The surface this nanobody covers on its target, an EthD family reductase from Mycobacteriales, is mostly helical, with neighbouring loops and a little exposed strand. It mixes charged side chains with hydrophobic ones.

The target's sequence: MARALLLVESKPASPDLAEEYHRWHEQTHLPEMLDVEGFASARRWKAVDGDSFLTLYEIDTDVETARANLKAALASGRMSRPSAVHTEPPPAMRYFTPAS

The starting binder's sequence: EVQLVESGGGLVQAGGSLRLSCAASGFTFSKKDMDWYRQAPGKQRVVVASIDTDGFPSYSNSVKGRFTISRDNAKNTVYLQMNSLKPEDTAVYYCAAETLVGLILNIDYWGQGTQVTVSS

In silico complex, binder last:
Amino acid sequence: MARALLLVESKPASPDLAEEYHRWHEQTHLPEMLDVEGFASARRWKAVDGDSFLTLYEIDTDVETARANLKAALASGRMSRPSAVHTEPPPAMRYFTPAS
Amino acid sequence: EVQLVESGGGLVQAGGSLRLSCAASGFTFSKKDMDWYRQAPGKQRVVVASIDTDGFPSYSNSVKGRFTISRDNAKNTVYLQMNSLKPEDTAVYYCAAETLVGLILNIDYWGQGTQVTVSS
């Protein structure tokens, strides 16, 4: 069974909202994401240059299953909406599978 | 101005097959993720299949292995091939165009729906 990753890069809506941005991620968003079947772990990283942050999710199902489960969770309204997140440009989402 | 028009629904015996089509107009089809949703009587409308702009499909557990979503960007059309149909697949099926940005999923456009009825 292939393991996969979801990488989400975003930044606070403004410097004044940085505390709320991190609080929402840590206290609300990451727990909700980890309740989605297939999302096994999450770690947050700060960009070395610039003002963005990366959330790396490890996926323990095939990527097709994880994508479907996340979409179903979003479509059902179970997921909270982002708080204090820069929207233009919006957060970048990319899935990865093992290269070999 | 935007239209999503589903076709191909109908009455079919359990174990049978149907192919749904959704013809799109009024937006740049190749730039949108496309979905099939279904709504059984008295139930919430739920996503059963999606296909992104690169043609990568995803399916709910209830239909995986039986349904196949595909898209033809030259014809602005998304399809749902439904095989091994069961009575629990009975629902109105809706085509949808979506935007998923920053973990916010918005359905930009809905079709009017096509009825699928699977009899035992």

Every structure and outcome here is a computed prediction, untested by experiment. Numbering runs sequentially along each chain rather than following an antibody scheme. Each mutant is made from, and compared with, the best binder so far, called the template.

Q: The binder's Leu105, in CDR3, rests against target Lys71 and Leu74. Would binding be better or worse after changing Leu105 to Asp?

A: Far worse, by prediction. No reliable pose emerges, perhaps because a short, charged side chain cannot replace leucine's hydrophobic contact.

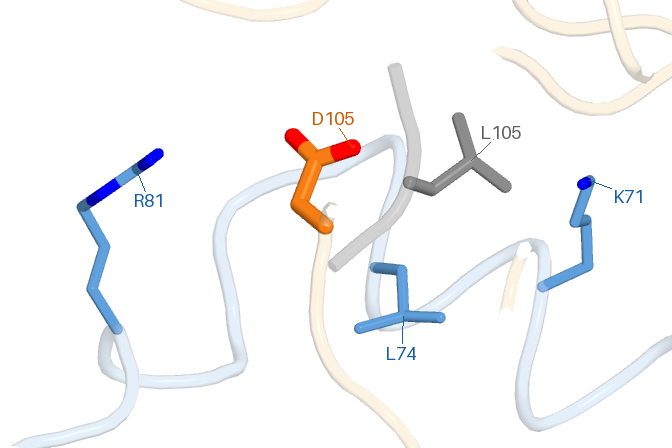
Leu105 to Asp, with the old side chain gray, the new one orange, and target Lys71, Leu74 and Arg81 blue. Each close-up shows one of several predicted models, with close polar atoms joined by dashes; a bond that most other predictions lack is treated as absent in the text.

Q: Asp33, in CDR1, only grazes target Lys71. How does Asp33 to Arg affect affinity?

A: It probably lowers it sharply, and the modelled placement becomes uncertain. Arginine may be repelled by the lysine's positive charge.

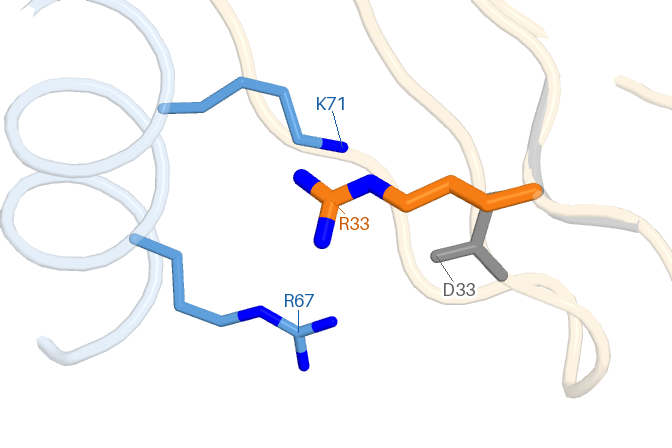
Asp33 to Arg, laid onto the template's pose, near target Arg67 and Lys71.

Q: Asp35, also in CDR1, forms a salt bridge with target Lys71. Might Asp35 to Tyr bind more poorly?

A: Yes, much poorer binding is expected. There is no trustworthy pose to inspect, but neutral tyrosine cannot keep the charge pair.

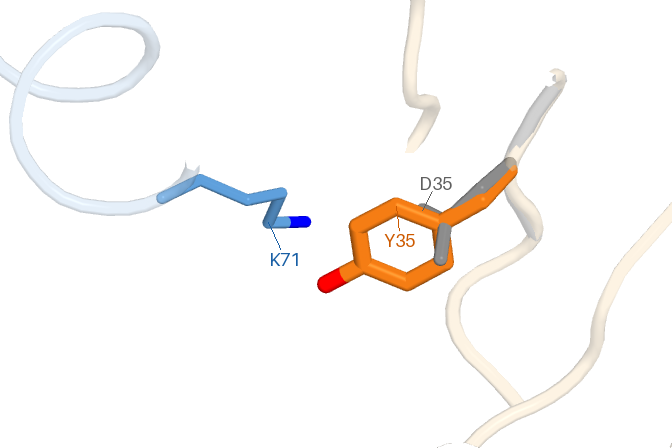
Asp35 to Tyr, laid onto the template's pose, beside target Lys71.

Q: Ser50 in CDR2 touches target Lys71, and Gly102 in CDR3 skims target Pro82, Pro91 and Met93. Up, down or flat: where do Ser50 to Asp and Gly102 to Ile together take binding?

A: Down, the prediction says. The binder's position is left in doubt, and neither change can be blamed alone.

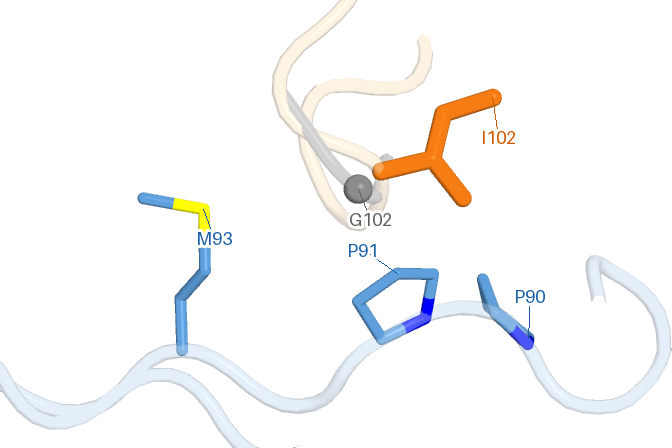
Gly102 to Ile near target Pro90, Pro91 and Met93.

Q: Glu98, in CDR3, lies against target Lys71 and pairs with its charge. What happens to binding with Glu98 to Ser?

A: It is predicted to rise greatly, and this mutant becomes the template. Serine hydrogen-bonds to Lys71, while binder Leu103 and Leu105 reach target Val8 and Ala75 respectively. The smaller side chain may let CDR3 settle closer.

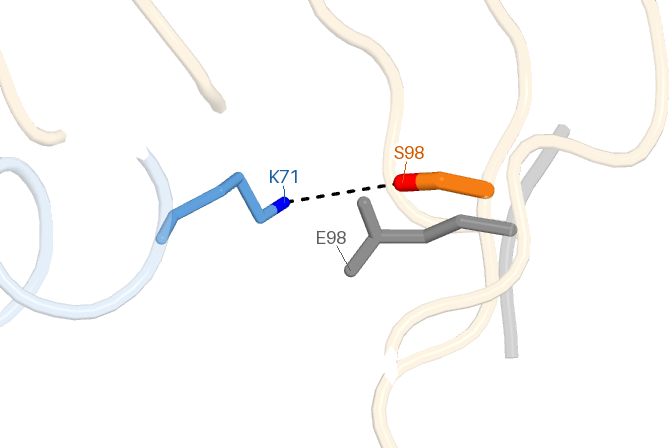
Glu98 to Ser beside target Lys71.

Q: Binder Asp35 still pairs with target Lys71. True or false: on this template, Asp35 to Tyr would cost binding?

A: True, predicted binding falls. The binder shifts, Tyr35 meets target Ala75, and binder Val47 and Ser50 leave Lys71. The salt bridge seems to hold the binder in register.

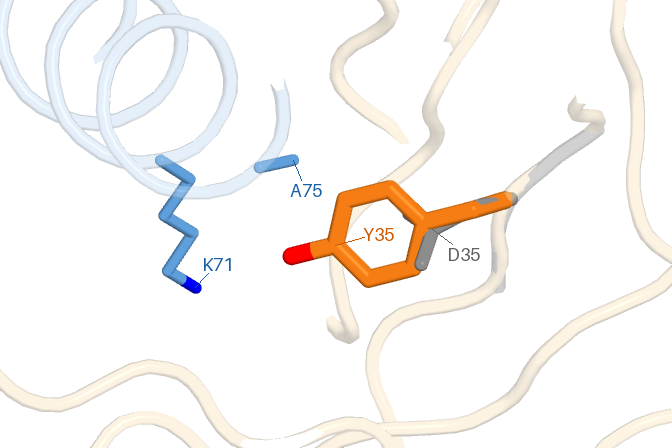
Asp35 to Tyr near target Lys71 and Ala75, with the old binder laid onto the new pose.

Q: Asp52, in CDR2, makes a salt bridge with target Arg67. Is binding better or worse after Asp52 to Tyr?

A: Better, as modelled, so the change stays. The ring lies against Arg67 and binder Ser50 hydrogen-bonds to target Lys71, though binder Asp33 loses a bridge to that lysine. Broad contact with arginine may be worth more here than a charge pair.

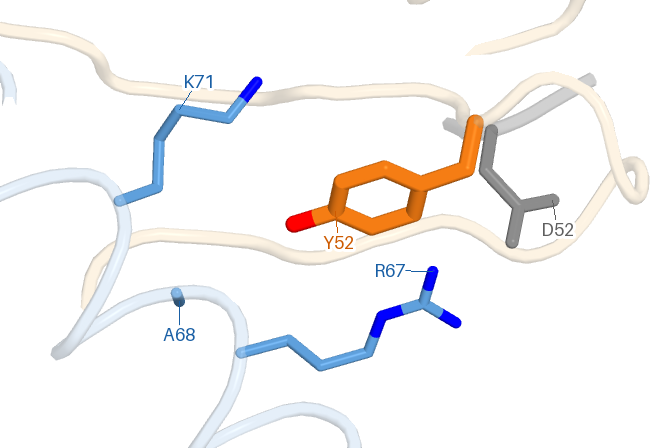
Asp52 to Tyr with target Arg67, Ala68 and Lys71.

Q: Tyr52 now covers target Arg67, and Ile104 in CDR3 touches target Pro82. How do Tyr52 to Trp and Ile104 to Val alter affinity?

A: They are expected to raise it, and both enter the template. Trp52 spans target Arg67 and Lys71, Val104 keeps Pro82, and binder Leu103 leaves target His29. The wider ring may help, but the two effects cannot be separated.

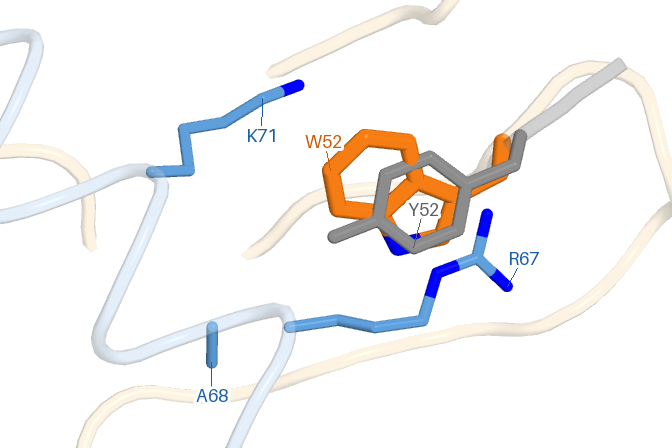
Tyr52 to Trp with target Arg67, Ala68 and Lys71.

Q: Leu103, in CDR3, nestles among target Val8, Met33, Leu70 and Met93. Might Leu103 to Tyr weaken binding?

A: Yes, a large loss is predicted. Tyrosine hydrogen-bonds to target His29 and Tyr57 but gives up Leu70, and binder Leu100 loses Met93. The new bonds apparently do not repay the disturbed hydrophobic fit.

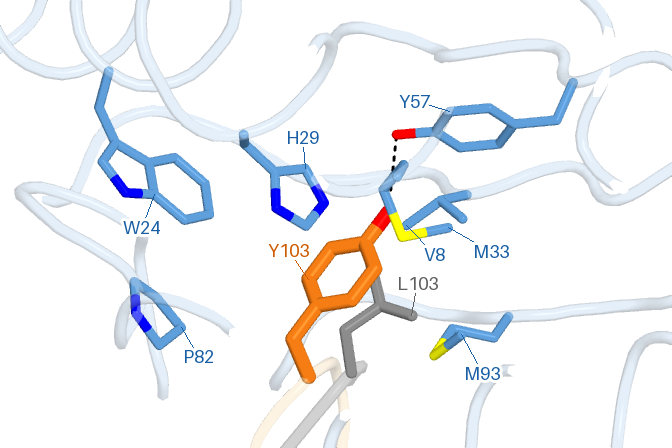
Leu103 to Tyr among target Val8, His29, Met33, Tyr57 and Met93.

Q: Leu100, in CDR3, contacts target Leu74 and Met93. Does Leu100 to Ile send binding up, send it down or leave it flat?

A: Far down, as computed. Isoleucine keeps both partners and adds target Lys71, while binder Leu105 loses Lys71 and binder Tyr37 loses target Ala75. These contacts hardly explain so large a fall; branching near the backbone may strain the loop.

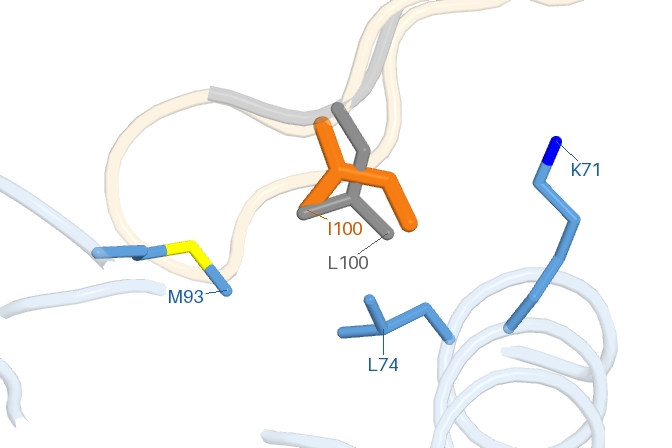
Leu100 to Ile with target Lys71, Leu74 and Met93.

Q: Trp52 covers target Arg67 and Lys71, and Leu100 meets target Leu74 and Met93. What happens with Trp52 to Asp plus Leu100 to Asp?

A: Predicted binding drops steeply. Asp52 bridges to Arg67 as binder Asp54 loses its own bridge there, and Asp100 scarcely reaches Leu74. Removing two hydrophobic contacts at once is the likely cause.

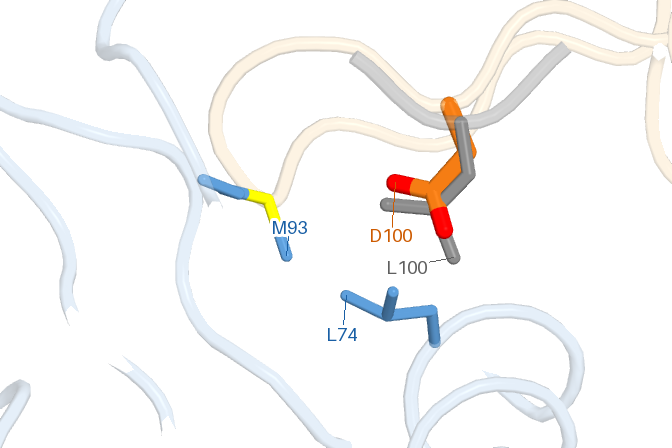
Leu100 to Asp near target Leu74 and Met93.

Q: Leu105 now lies across target Lys71, Leu74 and Ala75. True or false: Leu105 to Gln would sacrifice some binding?

A: True, and the expected loss is large. Glutamine keeps only Ala75, and nearby framework contacts rearrange. As with aspartate, a polar side chain seems ill suited to this face of the helix.

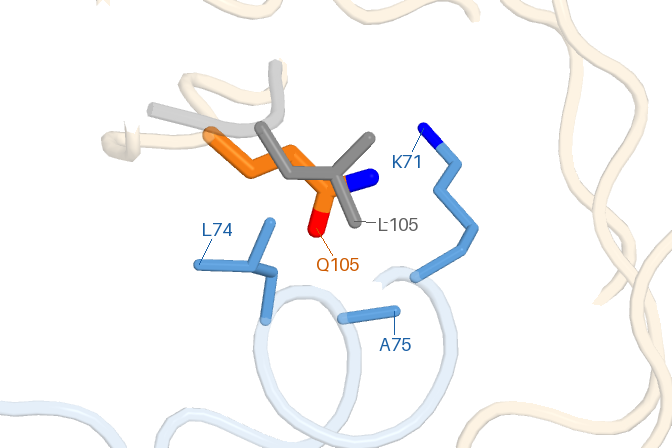
Leu105 to Gln with target Lys71, Leu74 and Ala75.

Q: Trp52 sits on target Arg67 and Lys71, and Leu103 among target Val8, Met33, Leu70 and Met93. Might Trp52 to Asp with Leu103 to Phe bind less well?

A: Yes, weaker binding is expected. Phe103 keeps those partners and adds target His29, and Asp52 pairs with Arg67, but binder Ser98 loses its bond to Lys71 and binder Leu100 leaves Met93. Either the missing tryptophan or the bulkier phenylalanine could be responsible.

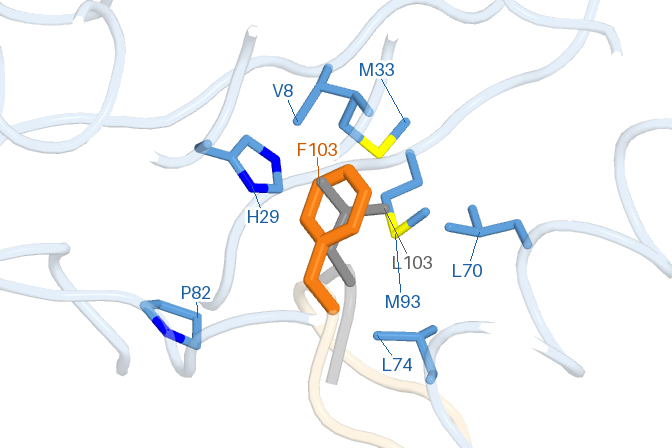
Leu103 to Phe among target Val8, His29, Met33, Leu70 and Met93.

Q: Phe56, in CDR2, only brushes target Glu64 and Arg67. Would binding be better or worse after Phe56 to Asn?

A: Better, by prediction, and this becomes the template. Asn56 makes little contact with Arg67, while binder Leu100 gains target Lys71. The contacts explain little, though a small polar residue may suit a position at the interface's edge.

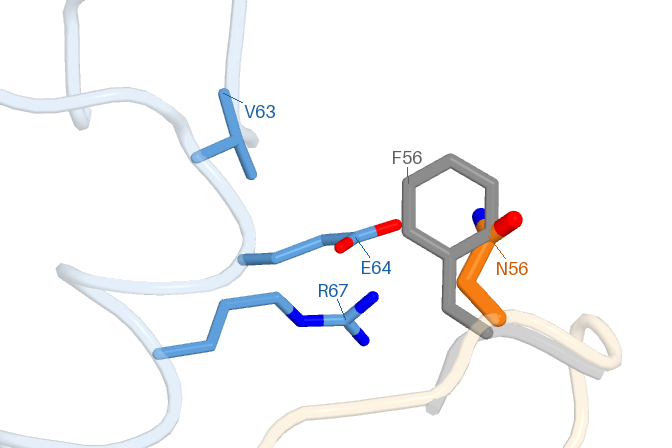
Phe56 to Asn near target Val63, Glu64 and Arg67.

Q: Val101, in CDR3, leans on target Pro90. What does Val101 to Trp do to affinity?

A: It lowers the computed affinity. Tryptophan keeps Pro90, but binder Leu100 loses target Lys71 and Leu74, and binder Ser50 loses its bond to Lys71. The extra bulk may displace the loop.

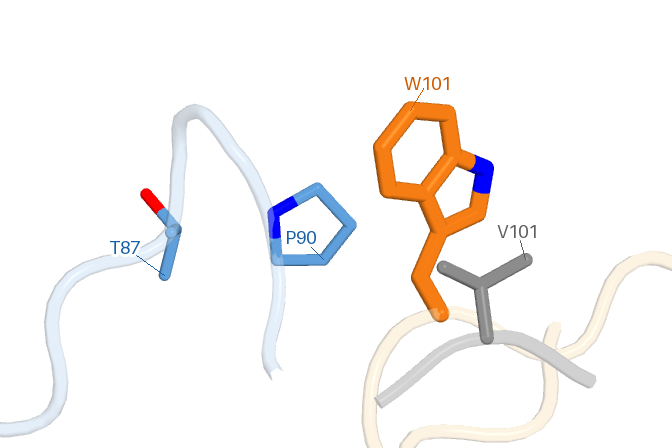
Val101 to Trp near target Thr87 and Pro90.

Q: Leu100 now touches target Lys71, Leu74 and Met93. Up, down or flat for binding with Leu100 to Phe?

A: Down, as modelled. Phenylalanine trades Lys71 for target Leu70, which binder Leu103 loses, suggesting that the ring competes with its neighbour for space.

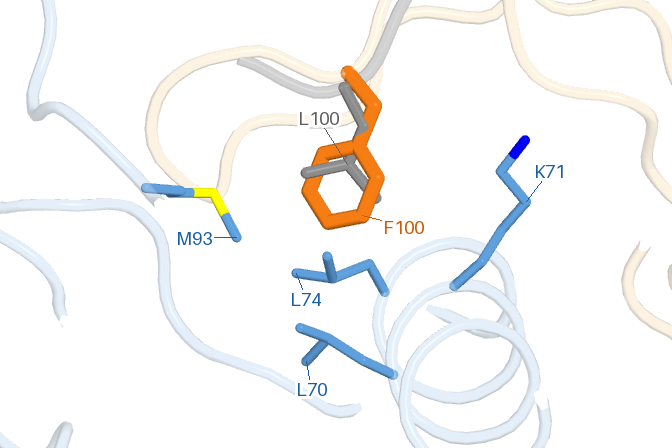
Leu100 to Phe with target Leu70, Lys71, Leu74 and Met93.

Q: Starting from those same leucine contacts, what happens to binding with Leu100 to Thr?

A: It is predicted to fall. Threonine hardly reaches target Lys71 and Leu74, and binder Ser50 loses its bond to Lys71. It is probably too short and polar to fill the space.

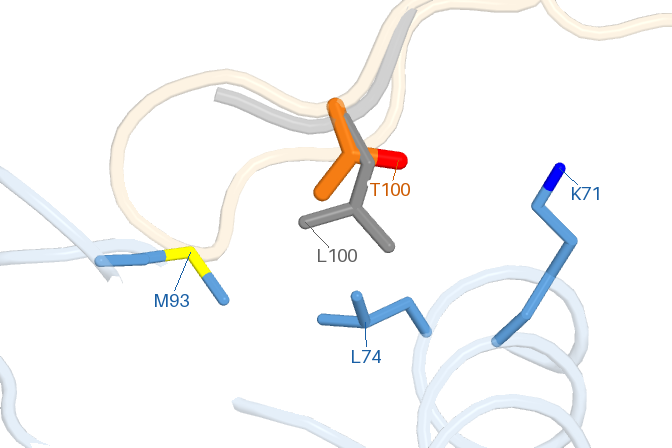
Leu100 to Thr with target Lys71, Leu74 and Met93.

Q: Asp35 lies against target Lys71, still forming its salt bridge. True or false: Asp35 to Gln would cost binding?

A: True, a great deal of it, by prediction. Gln35 finds no lasting partner, the binder shifts, and framework Gln44 and Val47 lose target Ser76 and Lys71 respectively. Taken with tyrosine, this suggests that the negative charge matters.

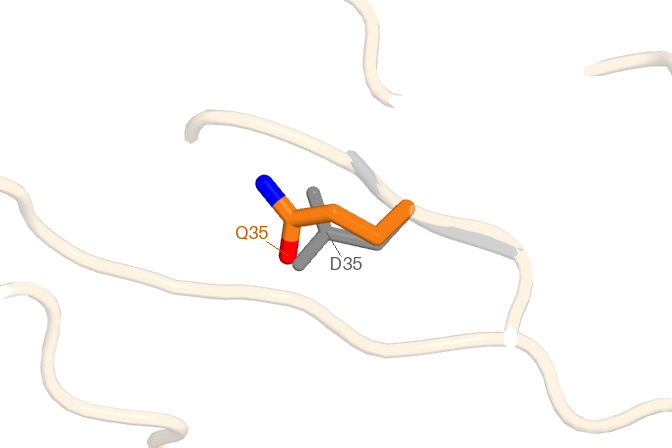
Asp35 to Gln, with the old binder laid onto the new pose and no target residue close enough to draw.

The best design overall carries Asp52 to Trp, Phe56 to Asn, Glu98 to Ser and Ile104 to Val. It is predicted to bind far better than the start, with a confidently modelled interface.

Its sequence: EVQLVESGGGLVQAGGSLRLSCAASGFTFSKKDMDWYRQAPGKQRVVVASIWTDGNPSYSNSVKGRFTISRDNAKNTVYLQMNSLKPEDTAVYYCAASTLVGLVLNIDYWGQGTQVTVSS

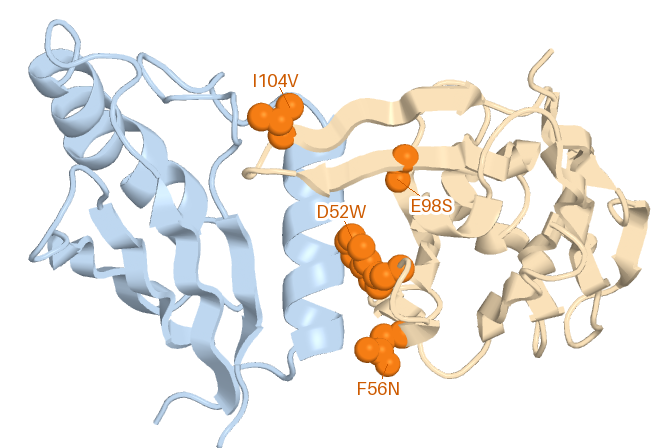
The final complex, with the target pale blue, the binder pale orange and side chains that differ from the start as orange spheres.

What does this target want from a binder? The predictions favor surrounding target Lys71, with a negative charge at binder position 35 and small hydrogen-bonding serines at 50 and 98. Over target Arg67 they favor an aromatic ring at binder position 52, with Asp54 supplying the charge pair and asparagine preferred to phenylalanine at 56.

In CDR3 they favor leucines at 100, 103 and 105, which together cover target Val8, Met33, Leu70, Leu74 and Met93, and modest hydrophobic residues at 101 and 104 against the target's prolines. They argue against arginine at binder position 33, neutral replacements at 35, polar side chains at 100 or 105, and large rings at 100, 101 and probably 103. Shape appears to count as much as hydrophobicity, since at position 100 even isoleucine is predicted to be a poor substitute.